# Recognizing an acidic surface on a DUF3052 domain-containing protein

An acidic surface poses a problem of exchange: its carboxylates are well solvated, and a binder must make up for the water it displaces. The site considered here, on a DUF3052 domain-containing protein, mixes aspartates and glutamates with small polar residues and a phenylalanine. All structures and effects described below are computed predictions, unverified by experiment.

Target sequence: MSATAGQAQDERGLADRLGLKPGQVVQEIGWDEDADEQLRDSIEALTGSELVDEDYDDVVDVVLMWWRDGDGDLFDALSDAMAVLTDGGQIWLLTPKAGRAGHVEPSDIGEDATTAGLSQTSSISAAGDWSGTRLVAPKARR

Starting minibinder, 93 residues: NEEIIEELIELFKEIIEFAENFDPDDEDMEEIIEYLRKYIKKFFKYFRYLGENGEITEEVEYYYIKFLYYYDKYREYRLRYSKTQRRKRKRRQ

Here is the predicted structure of the unmutated complex.
């Protein structure tokens, strides 16, 4: 008596794993054709708003950053992201998984994050080709 | 650790010397940004290390506060340069 219980909501786990909430403003940095559209759609569905882009000129709750080795200096990118976050905001750094082009070693992520003054609080599989690293600032910065 | 504190102070002095001789109209802005970044990252690394080991003395804090002034200027110049380059790429696409 459980055949129809297979309606489990696996798709909802994508954005739910990021811990995002309705009403949050999410800025997207580094989008390109390799970005995972299902994850982007899941995030927008959960927050209720479209992702804002690089030209958005107000504070945000979350920075969603697609980052590949070769995209520039990660320390600078993380520092810039911190500058637009609200208190208690977070960065989700999305990097290609091991074995894929543009993969970024976890130790390099940790080093640049620490240098920028961020703490890593989780690391997950965010999408099929993408790892996600959650970075938060200590209270009271700048 | 006094050795790391001495290194942090020397990095700060080099950053100041560079910043005070900086010409914002210099054609080599990208190279200047890359060069300063190396010193800035090393300064932050030493500062974070001292903080993790509970060794932020009043002297270290003094230099850190002064360093933040120059770091903010570095960020402002880099962001302006980056914004100008993005506008150029969008017009060509």
């Amino acid at each position: 008596m459980s055949a129809t219980a297979g309606q489990a909501q696996d798709e909802r786990g994508l954005a739910d794993r990021l811990g995002l909430k309705p009403g949050q403003v999410v800025q997207e940095i580094g989008w390109d054709e390799d970005a995972d559209e299902q994850l982007r759609d899941s995030i927008e569905a959960l927050t209720g708003s479209e992702l804002v882009d690089e030209d958005y000129d107000d504070v945000v709750d979350v920075v969603l950053m697609w980052w590949r080795d070769g995209d520039g200096d990660l320390f600078d990118a993380l520092s810039d992201a911190m500058a637009v976050l609200t208190d208690g905001g977070q960065i989700w750094l999305l990097t290609p998984k091991a074995g894929r082009a543009g993969h970024v070693e976890p130790s390099d992520i940790g080093e640049d994050a620490t240098t920028a003054g961020l703490s890593q609080t989780s690391s997950i599989s965010a999408a099929g080709d993408w790892s996600g690293t959650r970075l938060v600032a200590p209270k009271a910065r700048r | 650790n006094e050795e790391i504190i001495e290194e942090l102070i020397e990095l700060f002095k080099e950053i100041i010397e560079f910043a005070e001789n900086f010409d914002p109209d210099d054609e080599d802005m990208e190279e200047i940004i890359e060069y300063l970044r190396k010193y800035i990252k090393k300064f932050f690394k030493y500062f974070r290390y001292l903080g993790e080991n509970g060794e932020i003395t009043e002297e270290v804090e003094y230099y850190y506060i002064k360093f933040l002034y120059y770091y903010d200027k570095y960020r402002e110049y880099r962001l302006r340069y980056s914004k100008t380059q993005r506008r150029k790429r969008k017009r060509r696409q």

At the start, binder helix 2 sets I40, K41 and F44 against the target's F75, while its R37, K41 and K45 form salt bridges among the target's D73, D76, E111 and D112. Binder helix 3 meets the target's D76, S79 and D80. Each variant is compared with the parent sequence, meaning the best design up to that point, and all substitutions are in the binder.

## Helix 2 and the adjoining loop

For the I56W variant, the predicted affinity improves. Neither isoleucine nor tryptophan makes a lasting target contact from this loop position, so the contacts do not explain the gain. W56 enters the parent sequence.

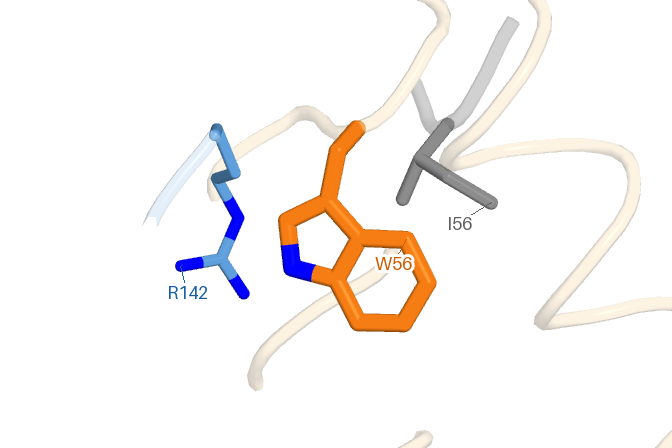
I56W is shown with target R142, with the old side chain in gray, the new one in orange and the target residue in blue. Only one of the repeated predictions is pictured each time, with dashes for its possible hydrogen bonds; the discussion ignores those that don't recur across predictions.

The next variant combines R37E, I40V, R48L and R78E, and its modelled affinity is far worse. In the parent, binder R37 and R78 pair with the target's D73, D76 and D80, while binder I40 and R48 rest against target F75 and T114, respectively. The variant has no reliable bound arrangement. Repulsion between the new glutamates and the aspartates is a likely cause, although the four substitutions cannot be separated.

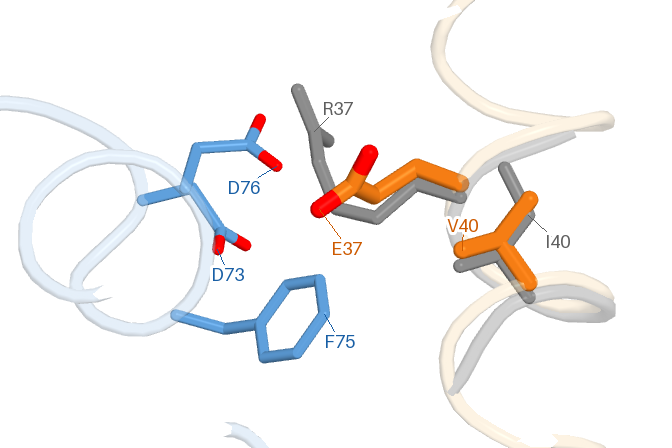
R37E and I40V are shown with target D73, F75 and D76, the variant laid onto the earlier design's pose.

With P24A, Y39P, K45R and R48I, computed binding moves sharply downward. The contacts change modestly: R45 keeps the lysine's salt bridge to target E111 and adds a hydrogen bond to target T115, and binder residue 48 moves from target T114 to T115. Binder positions 24 and 39 make no steady contact before or after. Proline lacks the amide hydrogen that a helix needs, however, so P39 may distort helix 2.

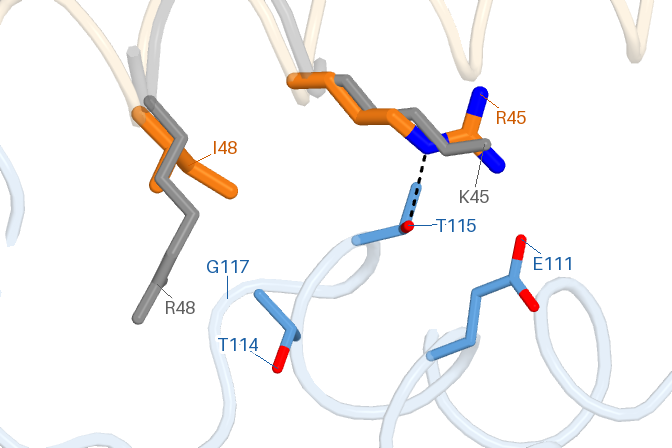
K45R and R48I are shown with target E111, T114, T115 and G117.

## Helix 3 and the aspartate cluster

Incorporating R37K, W56H, Y71L and R78Y is expected to reduce affinity. The binder adopts a different pose, in which its K37 pairs with target D76 and D80. Binder L71 lies against target M82, giving up the tyrosine's hydrogen bond to target S79, and H56 makes no steady contact. Binder Y78 hydrogen-bonds to target D80 and touches A83 and V84 beside it. These new contacts may be poor compensation for the salt bridges of the two arginines.

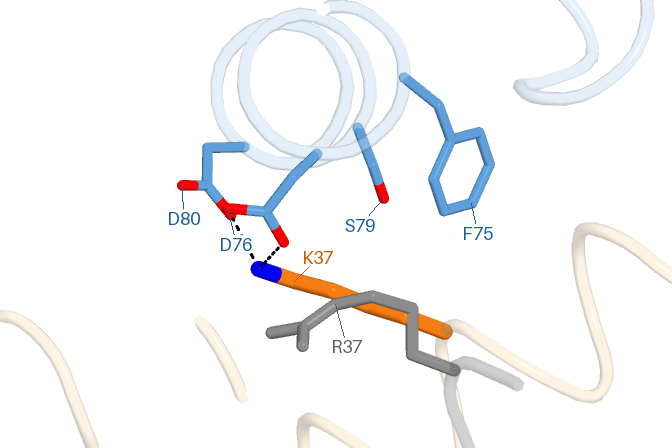
R37K is shown with target F75, D76, S79 and D80, the old binder laid onto the new pose.

Given R78K alone, predicted binding drops steeply. Lysine preserves the charge and still pairs with target D76 and D80. Elsewhere, however, binder R37 loses its bridge to target D73, binder R75 loses its bridge to target D80, and binder K41 leaves target T115. Arginine's flat guanidinium group donates hydrogen bonds in a defined geometry, which may hold the binder where its other charges can engage.

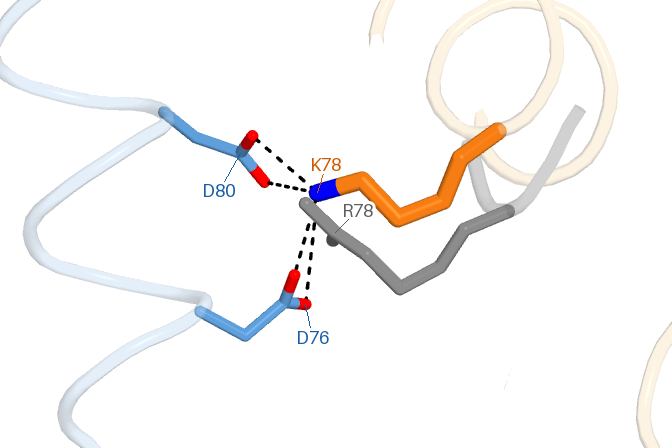
R78K is shown with target D76 and D80.

The prediction for R37K, K45E, E61K and L79Q is, in short, much worse. The binder can no longer be placed with confidence. K45E puts a carboxylate where lysine pairs with target E111, a plausible source of repulsion. The variant also alters binder R37, the partner of target D73 and D76, and binder L79, which leans on target D80, so the cause remains open. Binder E61 has no steady contact to lose.

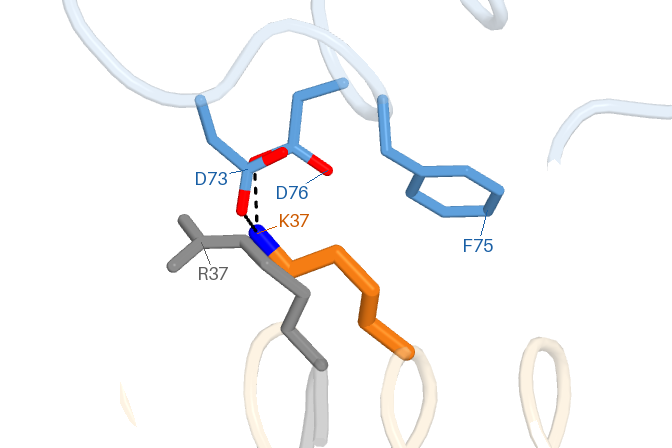
R37K is shown with target D73, F75 and D76.

For the R78Y variant, the computed affinity declines greatly. A neutral phenol cannot reproduce the arginine's salt bridges to target D76 and D80, and no dependable pose emerges. The same substitution fares less badly in the earlier combination, perhaps because the accompanying changes allow another way of docking.

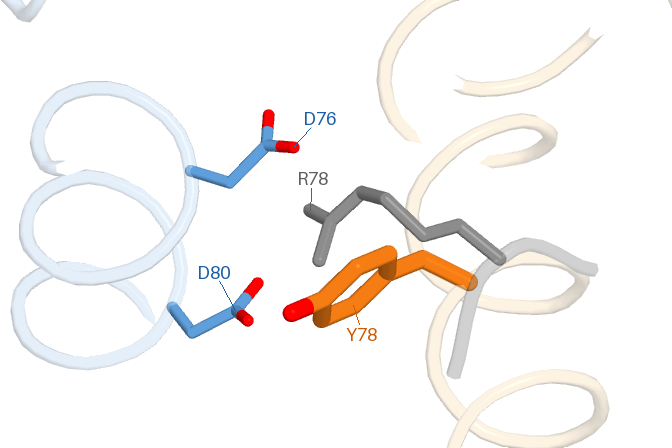
R78Y is shown with target D76 and D80, the variant laid onto the earlier design's pose.

Next comes Y74H, and the predicted affinity worsens severely. Binder Y74 only grazes target D76 in the parent, yet the histidine variant has no well-defined pose. So light a contact does not account for so large a loss.

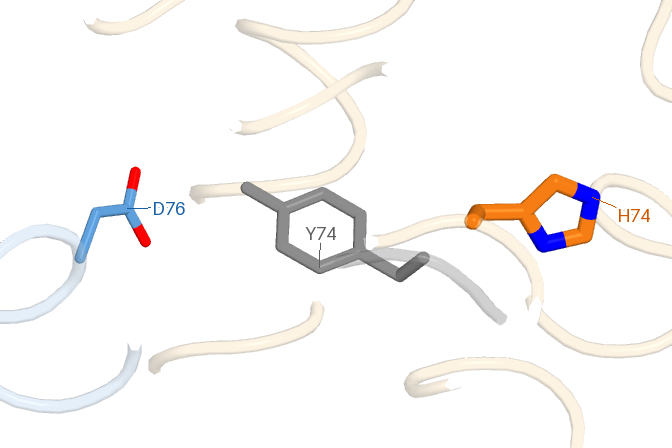
Y74H is shown with target D76, the variant laid onto the earlier design's pose.

After Y74Q, modelled binding moves far below that of the parent. Again the complex is poorly defined. Glutamine and histidine can both donate a hydrogen bond, which suggests that tyrosine supplies something more, possibly its reach toward target D76 or the packing of its large ring. The parent still carries only I56W.

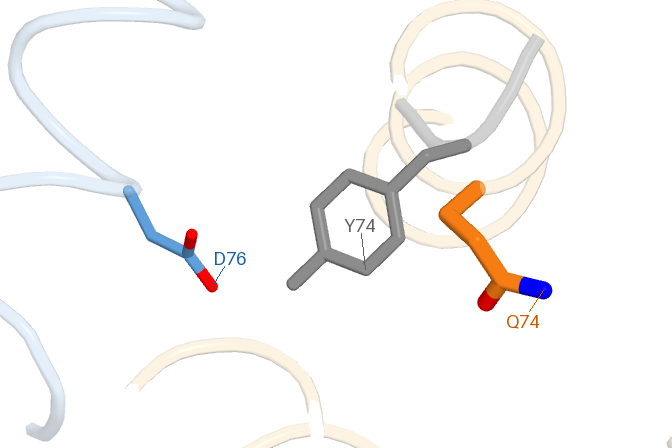
Y74Q is shown with target D76.

## Position 51 at the rim

Incorporating G51E is predicted to boost affinity. Glycine makes no steady contact from this part of helix 2, whereas glutamate forms a salt bridge with target R141, a basic residue at the edge of the site. Binder R48 meanwhile loses its contact with target T114. The gain may come from the ion pair, from replacing flexible glycine with a better helix former, or from both. E51 is carried forward alongside W56.

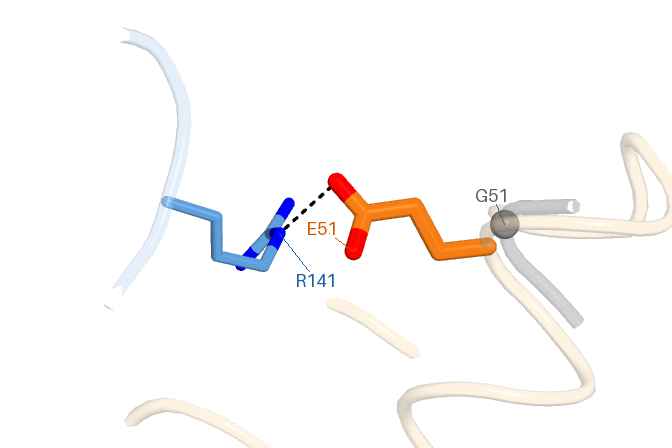
G51E is shown with target R141.

Given E51Y, computed binding drops sharply. Tyrosine loses the bridge to target R141 and finds no other partner, although binder R48 returns to target T114. Since both glycine and tyrosine fare worse than glutamate, the negative charge probably matters here.

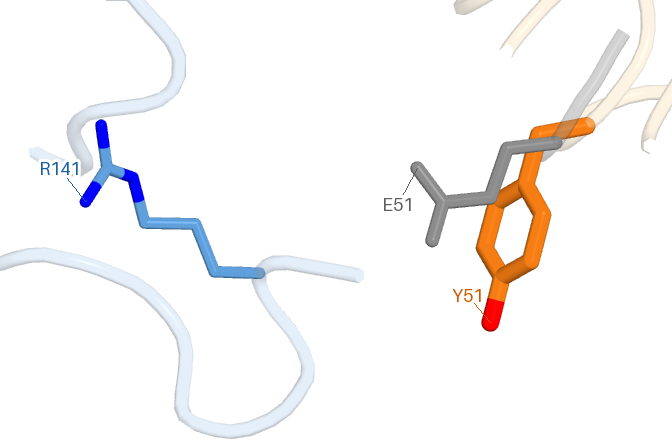
E51Y is shown with target R141.

## Around the target's phenylalanine

Taken together, F44L, R48I, W56F and R75L are predicted to be much worse. Binder L44 retains the phenylalanine's contacts with target F75 and T115, and position 56 still has no steady partner. Binder I48 loses the arginine's hydrogen bond to the backbone of target T115, while binder L75 gives up the salt bridge to target D80 and merely brushes the neighboring S79. Losing these polar interactions is a reasonable explanation, though neither is tested alone.

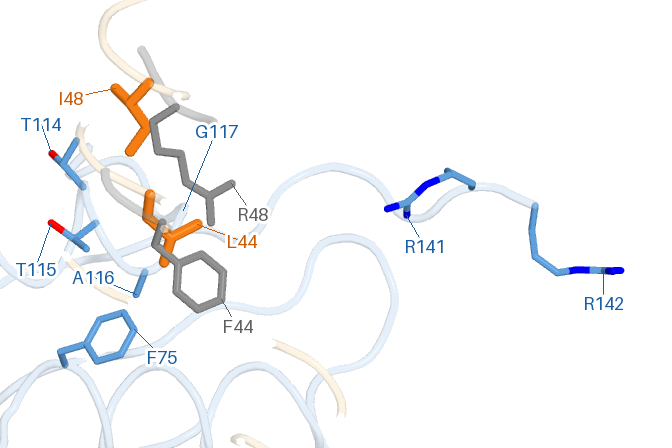
R48I and F44L are shown with target F75, T114, T115, A116, G117, R141 and R142.

For the variant with R37K, Y71F, R78D and L79P, the expected affinity declines steeply. No trustworthy pose is found, and several causes are plausible. Binder F71 lacks the hydroxyl that bonds to target S79, binder D78 would face like charges at target D76 and D80, and proline may disrupt helix 3. R37K also shortens a side chain that bridges target D73 and D76.

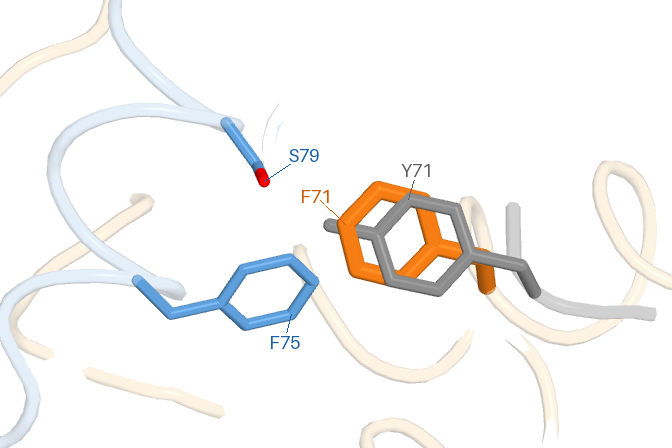
Y71F is shown with target F75 and S79, the variant laid onto the earlier design's pose.

Another variant carries K41R, F44W, R78H and R86Y, and its modelled affinity is greatly worsened. The pose shifts: binder residue 41 leaves target D73 and D112 for T114 and T115, and binder residue 44 leaves target F75 for A116, G117 and P138. Binder H78 touches target F75 in place of the aspartates, binder R37 loses its bridge to target D73, and Y86 has no steady partner. The new packing appears unable to make up for the lost ion pairs.

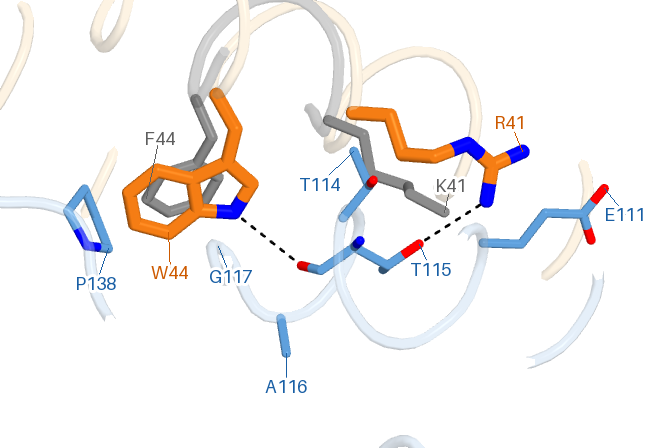
K41R and F44W are shown with target E111, T114, T115, A116, G117 and P138, the old binder laid onto the new pose.

With R37K, I40V, E61Y and Y64F, predicted binding moves far downward. Binder K37 keeps the bridges to target D73 and D76, while binder Y61 gains contacts with target R141 and R142, and F64 with target P138. In this shifted pose, however, binder V40 scarcely reaches target F75, binder F44 leaves it, and binder K41 loses its bridges to target D73 and D112. Contacts at the rim seem to come at the expense of the center.

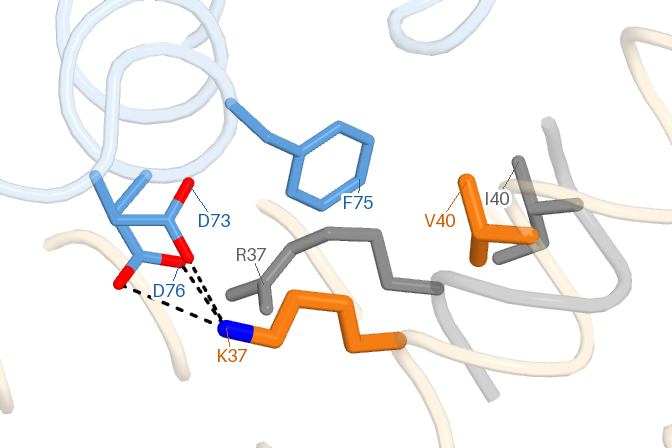
R37K and I40V are shown with target D73, F75 and D76, the old binder laid onto the new pose.

The prediction for E14L, F44A, Y71H and T84Y is, in a word, better. Binder A44 and H71 both still touch target F75, though they give up the contact with target T115 and the hydrogen bond to target S79, respectively. Binder Y74 now hydrogen-bonds to target D76, and binder R75 settles against target S79. Smaller side chains around the phenylalanine may let helix 3 seat more closely. L14 in helix 1 and Y84 in helix 3 make no steady target contact but could act through the fold, so no single substitution earns the credit. All four are carried forward.

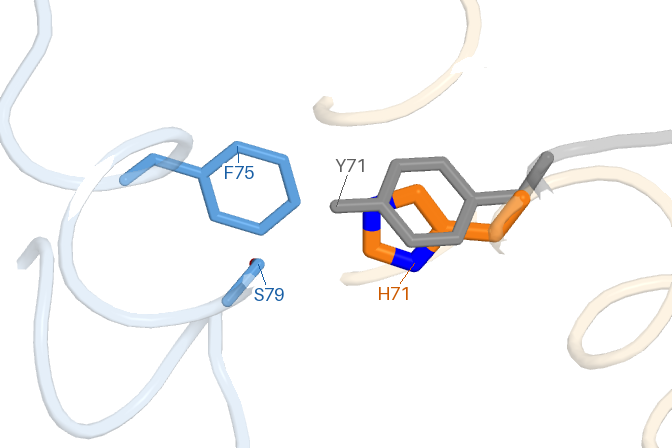
Y71H is shown with target F75 and S79.

## The polar flanks

Incorporating E51D, Y74H, L79Q and R86N is expected to reduce affinity. Binder D51 bridges to target R141, a contact that E51 no longer holds steadily in this parent, and binder Q79 adds a hydrogen bond to target D80. Against this, binder H74 loses target D76, and binder N86 loses the arginine's bridges to target E54 and D55. The decline agrees with the result for Y74H alone, though the other substitutions may contribute.

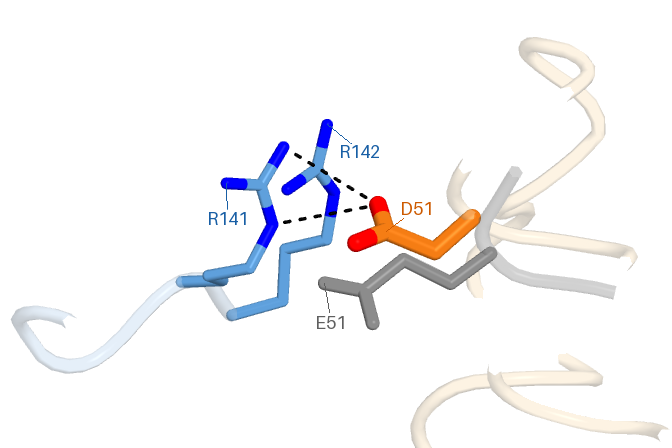
E51D is shown with target R141 and R142.

## The assembled interface

The best design carries E14L, F44A, G51E, I56W, Y71H and T84Y. It is predicted to bind far better than the starting design, through a confidently modelled interface.

Final sequence: NEEIIEELIELFKLIIEFAENFDPDDEDMEEIIEYLRKYIKKFAKYFRYLEENGEWTEEVEYYYIKFLYYHDKYREYRLRYSKYQRRKRKRRQ

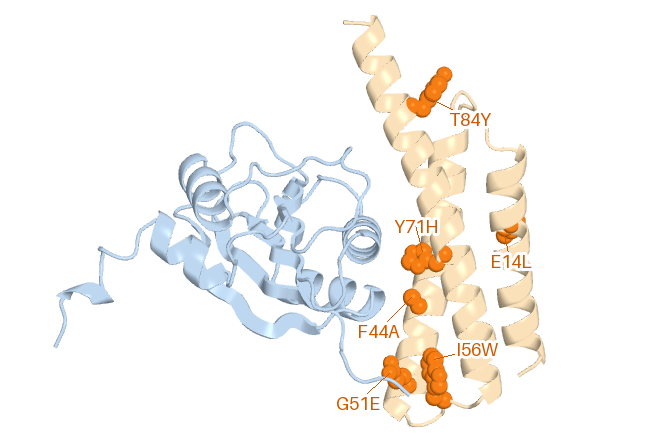
The whole final complex is shown with the target in pale blue, the binder in pale orange and the side chains that differ from the start as orange spheres.

The predictions favor a binder that surrounds the target's F75 with compact packing and meets the nearby carboxylates with positive charge. On helix 2, R37 pairs with target D73 and D76, K41 with target D73 and D112, and K45 with target E111. On helix 3, R75 pairs with target D80, R78 with target D76 and D80, and R86 with target E54 and D55.

The clearest predicted preferences come from single substitutions in the binder: arginine at 78, where even lysine falls short, tyrosine at 74, glutamate at 51 and, for reasons the contacts leave unexplained, tryptophan at 56. Binder I40, K41, A44 and H71 enclose the phenylalanine, and a large side chain at 44 is not required in that setting.

The predictions disfavor variants that place acids at binder positions 37, 45 or 78, put proline in either contact helix, or trade central salt bridges for packing at the rim, although these cautions rest on substitutions made in combination.